# Side-chain replacements in a minibinder against a cyanobacterial thioredoxin domain-containing protein

The surface covered by the binder combined an exposed tryptophan, a small nonpolar patch and several arginines, together with a leucine-rich stretch near the N-terminus. It belonged to a thioredoxin domain-containing protein from Cyanophyceae, and the binder was a helical minibinder of 67 residues. All structures, and all gains or losses in binding, were computed rather than measured.

Target sequence: MSLPLAALLLTVGSSQPVGLPGLVSVGAPPRIPATAGWVAQKQTGALAPSLQGRPVVVDIYASWCPACRTIAPTLRSLQQSKAGKATFVTLDVSDAATLKASRERARALGLGAFLEANRSQTSLVAVIDPATGTTAKTFRASTDAAAYTAAINKVQAMIRR

Starting binder sequence: DEEKLLKKMMKEFEKDYKKGKLDQEEYEEFMFISNDLESGDDDSEEEFEEFMKKNPKFMEYYIKLNQ

Structure prediction before any mutation:
Amino acid sequence: MSLPLAALLLTVGSSQPVGLPGLVSVGAPPRIPATAGWVAQKQTGALAPSLQGRPVVVDIYASWCPACRTIAPTLRSLQQSKAGKATFVTLDVSDAATLKASRERARALGLGAFLEANRSQTSLVAVIDPATGTTAKTFRASTDAAAYTAAINKVQAMIRR
Amino acid sequence: DEEKLLKKMMKEFEKDYKKGKLDQEEYEEFMFISNDLESGDDDSEEEFEEFMKKNPKFMEYYIKLNQ
Repeated sequence: MSLPLAALLLTVGSSQPVGLPGLVSVGAPPRIPATAGWVAQKQTGALAPSLQGRPVVVDIYASWCPACRTIAPTLRSLQQSKAGKATFVTLDVSDAATLKASRERARALGLGAFLEANRSQTSLVAVIDPATGTTAKTFRASTDAAAYTAAINKVQAMIRR
Repeated sequence: DEEKLLKKMMKEFEKDYKKGKLDQEEYEEFMFISNDLESGDDDSEEEFEEFMKKNPKFMEYYIKLNQ
């Protein structure tokens, strides 16, 4: 039953009041920042065979995300207009059960690294080339249907090459 | 009871987000973290400690509301 003991030592043991909080300075090497995560995101490798042949549109959704509700009509319309021309994948992180299921599904689809890199960015929509796993365009909370369509068409052109 | 604490924290996150005390990115991250912790996927004491070190503002809520 020593669950919190190590956490207490690390948070309090540094004992410096301001300027140099031990919590911040214990952080990993400078290479951790979002830039490292973004690079890894763009180089995730080929997605699952079931996703090949069409642009993949992945969105991260949660029921507690107001922006997700705002973009939902746009995404629904896009799914209809791009039926058979793009594959749409929703990774639902609304609660513990859906998060667990989404992680399992993402791993099976080759989107596991994508989900973990973007996990809390609900309302994020990424247009991905499934052959390489490279994200061609990322959107957050966007209702710009023309911009989504342009990104899908760009990836479709890349796939045809 | 850690599950009750996490639910209390999630309510506080929503309240603070609506008041502008948390921005959208913070709110979304804290909600995700709370659900991730509740999912119960094998968190060792070391993983929990490392997680809290990387999320100091989340930890402040945890400490405050656990009192």

Each mutant was made from, and compared with, the current lead, which was initially the starting design. All replacements were in the binder.

## Helix 2 and the neighbouring helix 3

For binding to the target, p.Glu29Leu with p.Glu38Arg was predicted to be very harmful. Binder Glu29 had formed a salt bridge with target Arg119 and a hydrogen bond to Ser120, while binder Glu38 had rested against target Ala96. The mutant could not be placed reliably. Removing acids and adding a base plausibly suited this arginine-rich surface poorly.

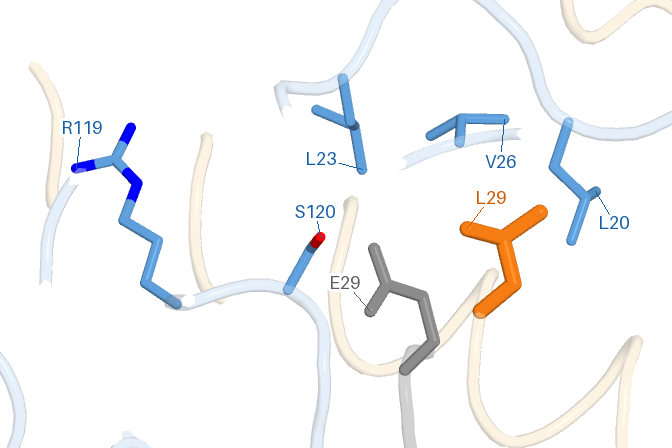
The p.Glu29Leu site with target Arg119 and Ser120, showing the old side chain in gray, the new one in orange and target residues in blue. These views use one predicted model apiece and draw its polar contacts as dashes; the text goes by what most predictions agree on, which may be fewer bonds.

The p.Tyr27Gln, p.Asp36Thr form of the binder was predicted to grip the target far less tightly. Binder Tyr27 had lain against target Trp64 and hydrogen-bonded to its backbone, and binder Asp36 had paired with target Arg103. No dependable binding mode emerged, and the loss of the ring, the charge or both could have been responsible.

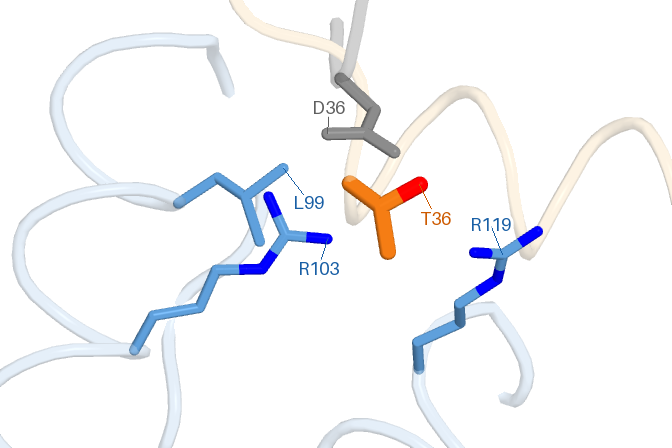
The p.Asp36Thr replacement, overlaid on the earlier pose, with target Leu99, Arg103 and Arg119.

Computed binding with p.Glu29Gln alone worsened sharply, and the binder's position became uncertain. Glutamine retained the size of glutamate and could still form hydrogen bonds, so the result pointed to the negative charge facing target Arg119 as the important feature.

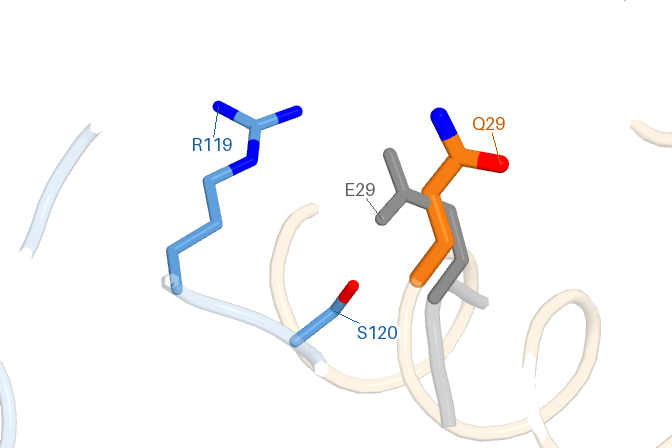
The p.Glu29Gln replacement, overlaid on the earlier pose, with target Arg119 and Ser120.

When introduced into helix 3, p.Glu45Phe impaired predicted binding. Binder Glu45 had leaned on target Leu3, a seemingly suitable partner for an aromatic ring. The mutant had no trustworthy pose, and the original contact did not explain the loss.

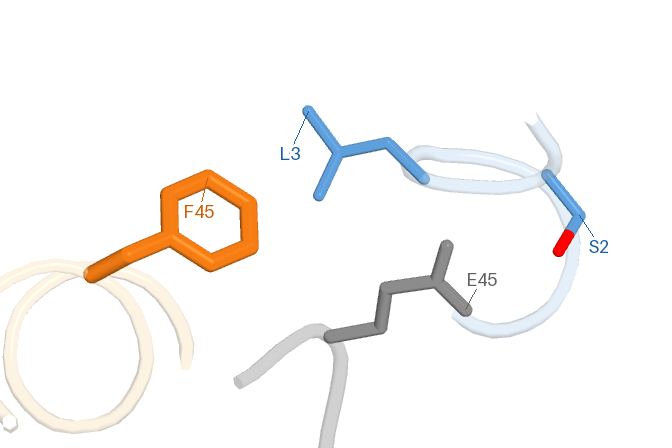
The p.Glu45Phe replacement, overlaid on the earlier pose, with target Ser2 and Leu3.

The combination of p.Glu28Val and p.Lys53Leu was harmful to modelled binding. Binder Glu28 had touched target Trp64, hydrogen-bonded to Thr122 and formed a salt bridge with Arg140, whereas binder Lys53 had only grazed target Leu23. Valine could supply neither polar interaction, a plausible cause, but the new complex was uncertain and the replacements were not separated.

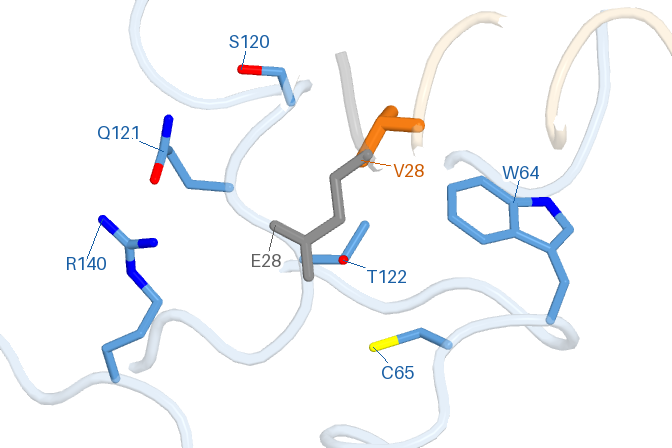
The p.Glu28Val site with target Trp64, Thr122 and Arg140.

The binder carrying p.Tyr27Leu and p.Glu49Trp was expected to hold the target much less tightly. Binder Glu49 had no regular partner, while leucine lacked the ring and hydroxyl that binder Tyr27 had presented to target Trp64. Suspicion therefore fell on position 27, although without a reliable pose an effect of the bulky new tryptophan could not be excluded.

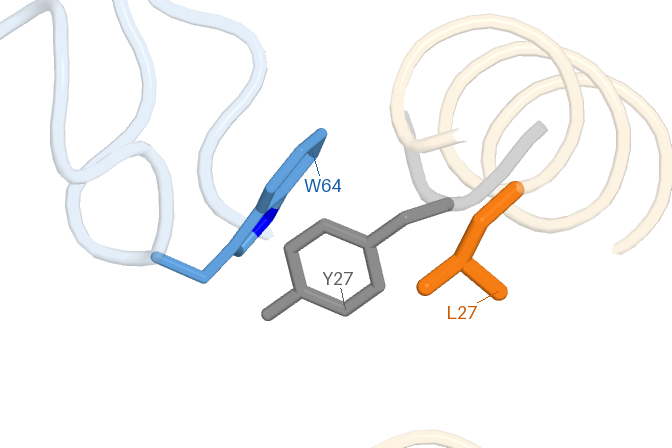
The p.Tyr27Leu replacement, overlaid on the earlier pose, with target Trp64.

Predicted binding with p.Ser39Leu fell steeply. The small binder Ser39 had sat against target Ala96, and the mutant found no well-defined position. There was probably too little room for leucine, despite the nonpolar partner.

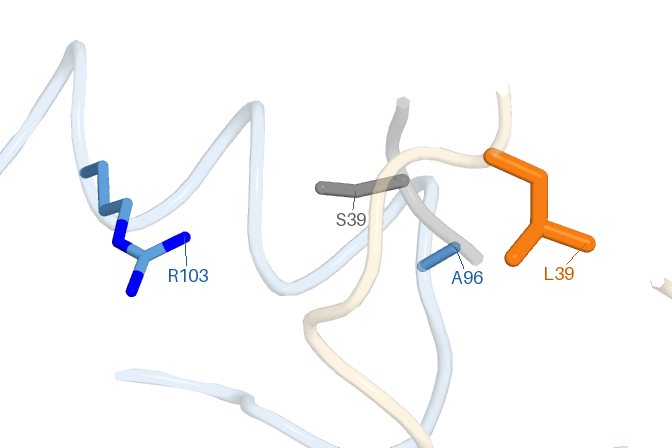
The p.Ser39Leu replacement, overlaid on the earlier pose, with target Ala96 and Arg103.

Introducing p.Glu49Pro had essentially no effect on computed binding. Neither residue made lasting contact with the target, although the binder shifted. Proline often disturbs helices, but it appeared tolerated at this point in helix 3. The starting design remained the current lead.

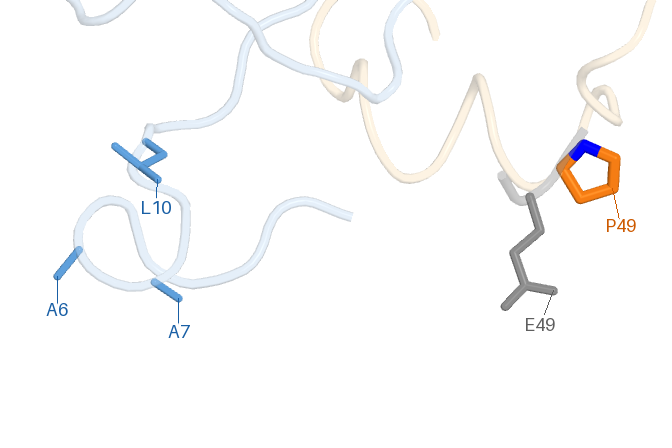
The p.Glu49Pro site with target Ala6, Ala7 and Leu10.

## The centre of helix 2 and its flanks

For predicted binding, p.Phe32Leu was severely detrimental. Binder Phe32 had nestled among target Val93, Leu99, Arg119 and Ser120, and the leucine mutant could not be positioned with confidence. Hydrophobicity alone seemed insufficient, perhaps because the larger, flat ring filled this site more completely.

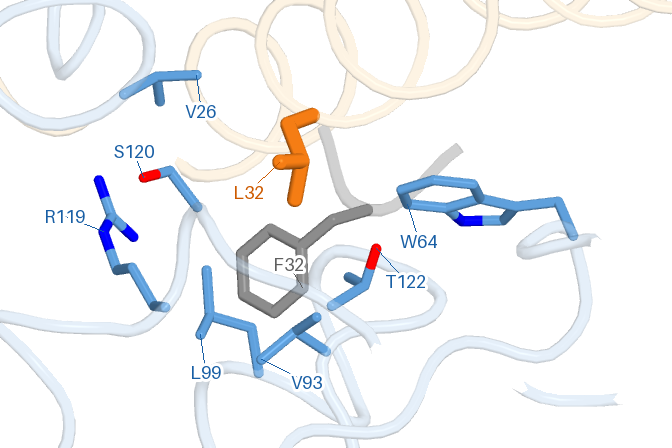
The p.Phe32Leu site with target Val93, Leu99, Arg119 and Ser120.

The p.Ile33Leu, p.Glu38Leu form was predicted to grip the target more tightly and became the current lead. Binder position 33 only brushed target Arg119 before and after, and binder Leu38 touched target Ala96 more lightly than glutamate had. The pose shifted, however: binder Tyr17 met target Pro66, binder Asp41 formed a salt bridge with target Arg103, and binder Lys18 approached the like-charged target Arg69. The gain may have come from this repositioning, and it could not be assigned to either replacement alone.

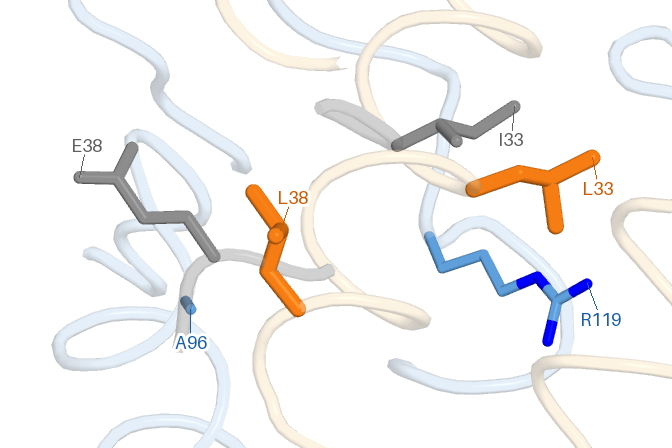
The p.Glu38Leu and p.Ile33Leu sites with target Ala96 and Arg119.

Modelled binding with p.Phe32Ser and p.Asp36Lys deteriorated greatly, leaving no credible arrangement of the complex. Serine removed the ring from the nonpolar patch. Binder Asp36 had contacted target Leu99 and paired with Arg103, so lysine probably exchanged attraction for repulsion.

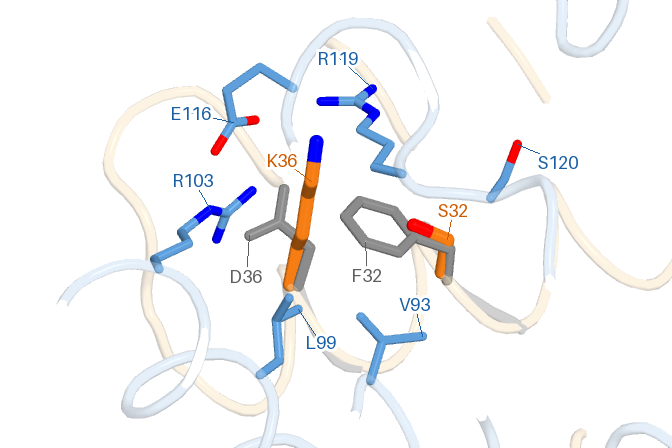
The p.Phe32Ser and p.Asp36Lys replacements, overlaid on the earlier pose, with target Val93, Leu99, Arg103 and Arg119.

When introduced together, p.Phe32Tyr and p.Leu38Phe strongly impaired predicted binding. Tyrosine added a hydroxyl where binder Phe32 had fitted against target Val93 and Leu99, and phenylalanine added bulk near target Ala96. Either might have crowded the interface, but the pose was too uncertain to tell.

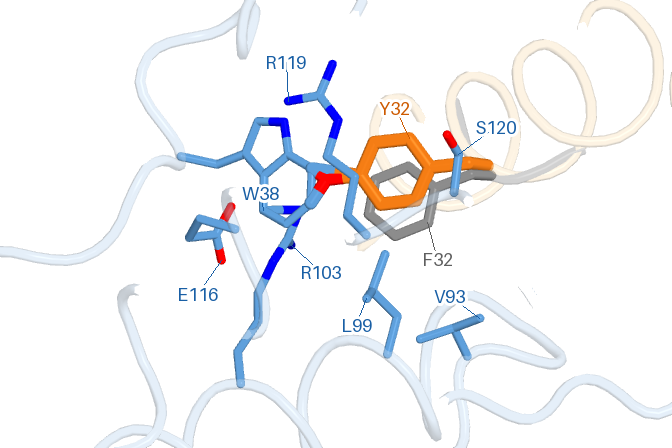
The p.Phe32Tyr site with target Val93, Leu99, Arg119 and Ser120.

For computed binding, p.Glu28Asp was largely inconsequential, and it was not carried forward. The shorter acid kept the hydrogen bond to target Thr122 and the salt bridge with Arg140 but no longer lay against Trp64. As the pose adjusted, binder Gln24 gained hydrogen bonds to target Ser123 and the Thr122 backbone, and binder Tyr27 moved its packing from target Trp64 to Pro66. Binder Asn35 lost its contacts with target Ser94 and Asp95. These gains and losses apparently balanced.

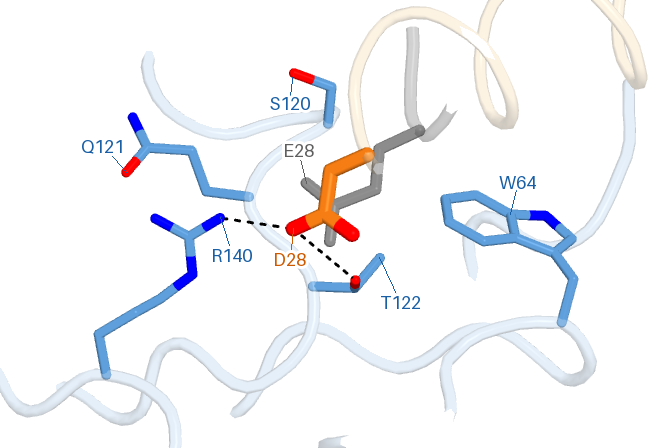
The p.Glu28Asp site with target Trp64, Thr122 and Arg140.

## Helix 1 and the periphery of the interface

The p.Glu2Asp, p.Leu38His form was expected to bind far more loosely. Binder Glu2 had made no persistent contact, and binder Leu38 had only skimmed target Ala96. The mutant could not be seated reliably, and these sparse contacts did not account for so large a loss.

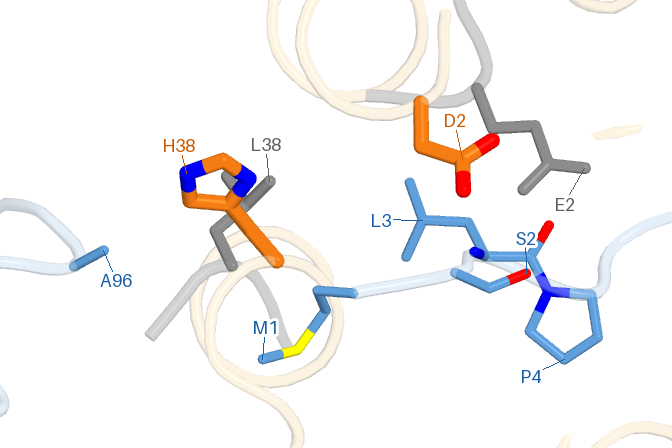
The p.Glu2Asp and p.Leu38His replacements, overlaid on the earlier pose, with target Met1 to Pro4 and Ala96.

Predicted binding with p.Lys18Glu and p.Glu46Gln improved greatly, and this mutant became the current lead. Binder Lys18 had placed a positive charge beside target Arg69, whereas Glu18 formed a salt bridge with it. Binder position 46 had no consistent partner in either form. Turning repulsion into attraction was the likeliest explanation, although the charge reversal was not tested alone.

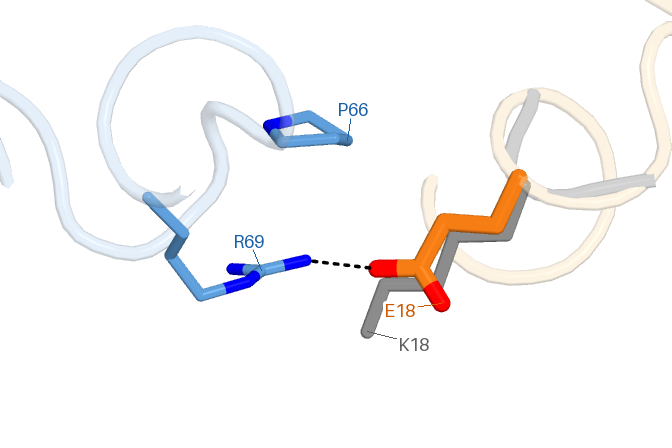
The p.Lys18Glu site with target Pro66 and Arg69.

When placed in this new lead, p.Asp41Gln and p.Met52Phe weakened modelled binding. In the binder's loop, Gln41 still lay against target Arg103 but lacked the salt bridge of aspartate. Binder Met52 had rested on target Leu8, whereas Phe52 found no stable contact. Either loss could have contributed.

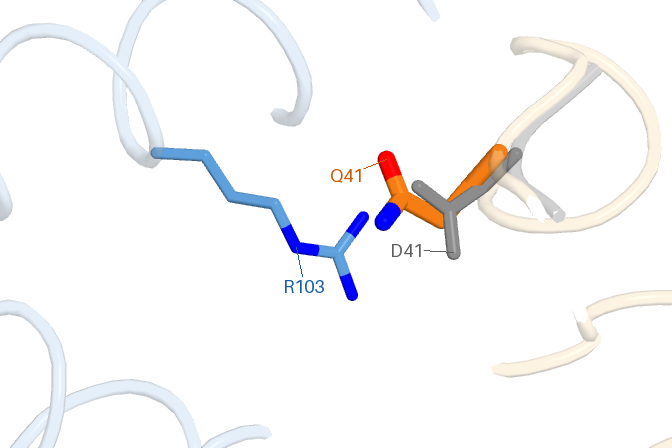
The p.Asp41Gln site with target Arg103.

The pairing of p.Glu47Pro and p.Asn66Ile was unfavourable for predicted binding. Binder Glu47 had formed a salt bridge with target Arg119, which proline scarcely reached. Binder position 66, previously without a regular partner, gained only a glancing contact with target Leu9. This probably did not offset the lost charge pair or any strain in helix 3.

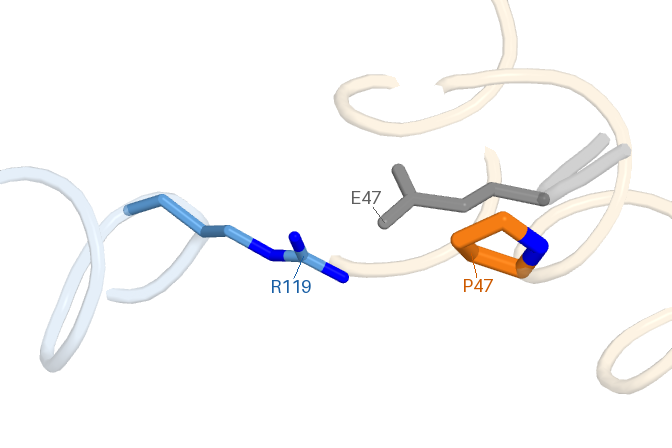
The p.Glu47Pro site with target Arg119.

The p.Phe13Ile form was computed to grip the target more tightly and was retained as the current lead. Neither side chain at this helix 1 position engaged the target consistently, so the contacts did not explain the gain. An effect on the binder's internal packing was one possibility.

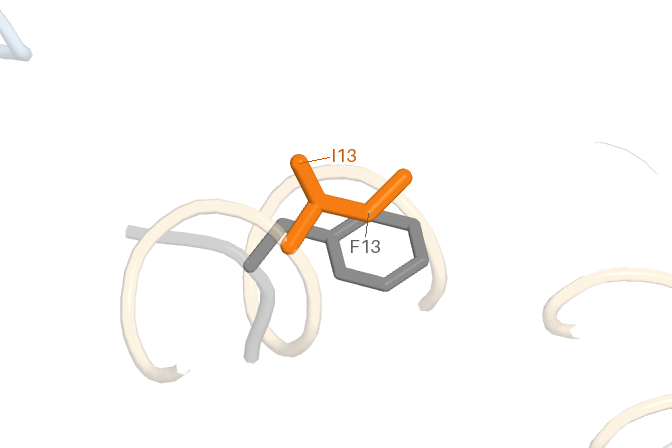
The p.Phe13Ile site, with no target residue near enough to be drawn.

Expected binding with p.Tyr17Gln and p.Leu38Tyr worsened substantially. Binder Gln17 lost the contact that tyrosine had made with target Pro66, binder Tyr38 remained marginally in touch with target Ala96, and the pose moved. Aromatic rings often stack well on proline, but the loss of that contact could not be separated from the added bulk at position 38.

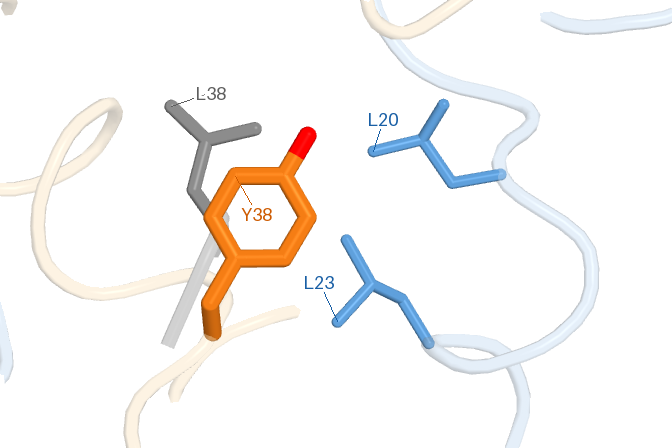
The p.Leu38Tyr site, with the old binder overlaid on the new pose, and target Leu20 and Leu23.

## The interface as a whole

The best design overall carried p.Phe13Ile, p.Lys18Glu, p.Ile33Leu, p.Glu38Leu and p.Glu46Gln. It was predicted to bind far better than the starting design, and its interface was modelled with confidence.

Final binder sequence: DEEKLLKKMMKEIEKDYEKGKLDQEEYEEFMFLSNDLLSGDDDSEQEFEEFMKKNPKFMEYYIKLNQ

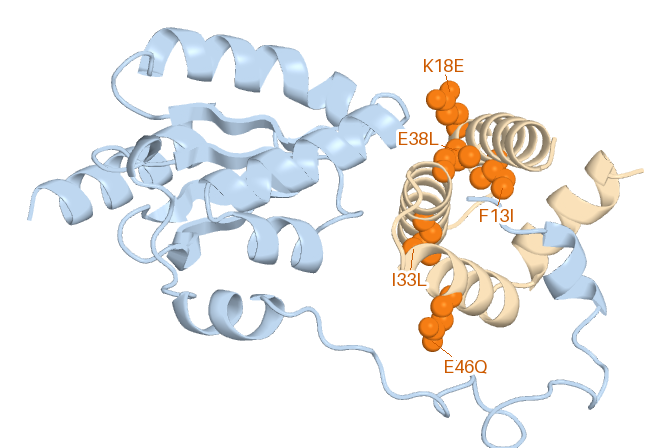
The final complex, with the target in pale blue, the binder in pale orange and side chains that differ from the start as orange spheres.

The predictions favoured a binder centred on helix 2, with Phe32 against target Val93 and Leu99, Tyr27 against target Trp64, and a small residue such as Ser39 beside target Ala96. In the final model, binder Tyr17 also covered target Pro66, and binder Phe48, Met52, Met59, Tyr62 and Ile63 met the stretch formed by target Leu5, Leu8 and Leu9.

They also favoured acids opposite the target's arginines: binder Glu18 for Arg69, Glu29 and Glu47 for Arg119, Asp36 and possibly Asp41 for Arg103, and either glutamate or aspartate at position 28 for Arg140.

The changes most clearly to be avoided, each predicted to be harmful on its own, were neutralising binder Glu29, reducing Phe32 to leucine, enlarging Ser39 to leucine and, less severely, placing phenylalanine at position 45. Leucine was preferred to arginine, histidine, phenylalanine or tyrosine at binder position 38, although that evidence came entirely from paired replacements.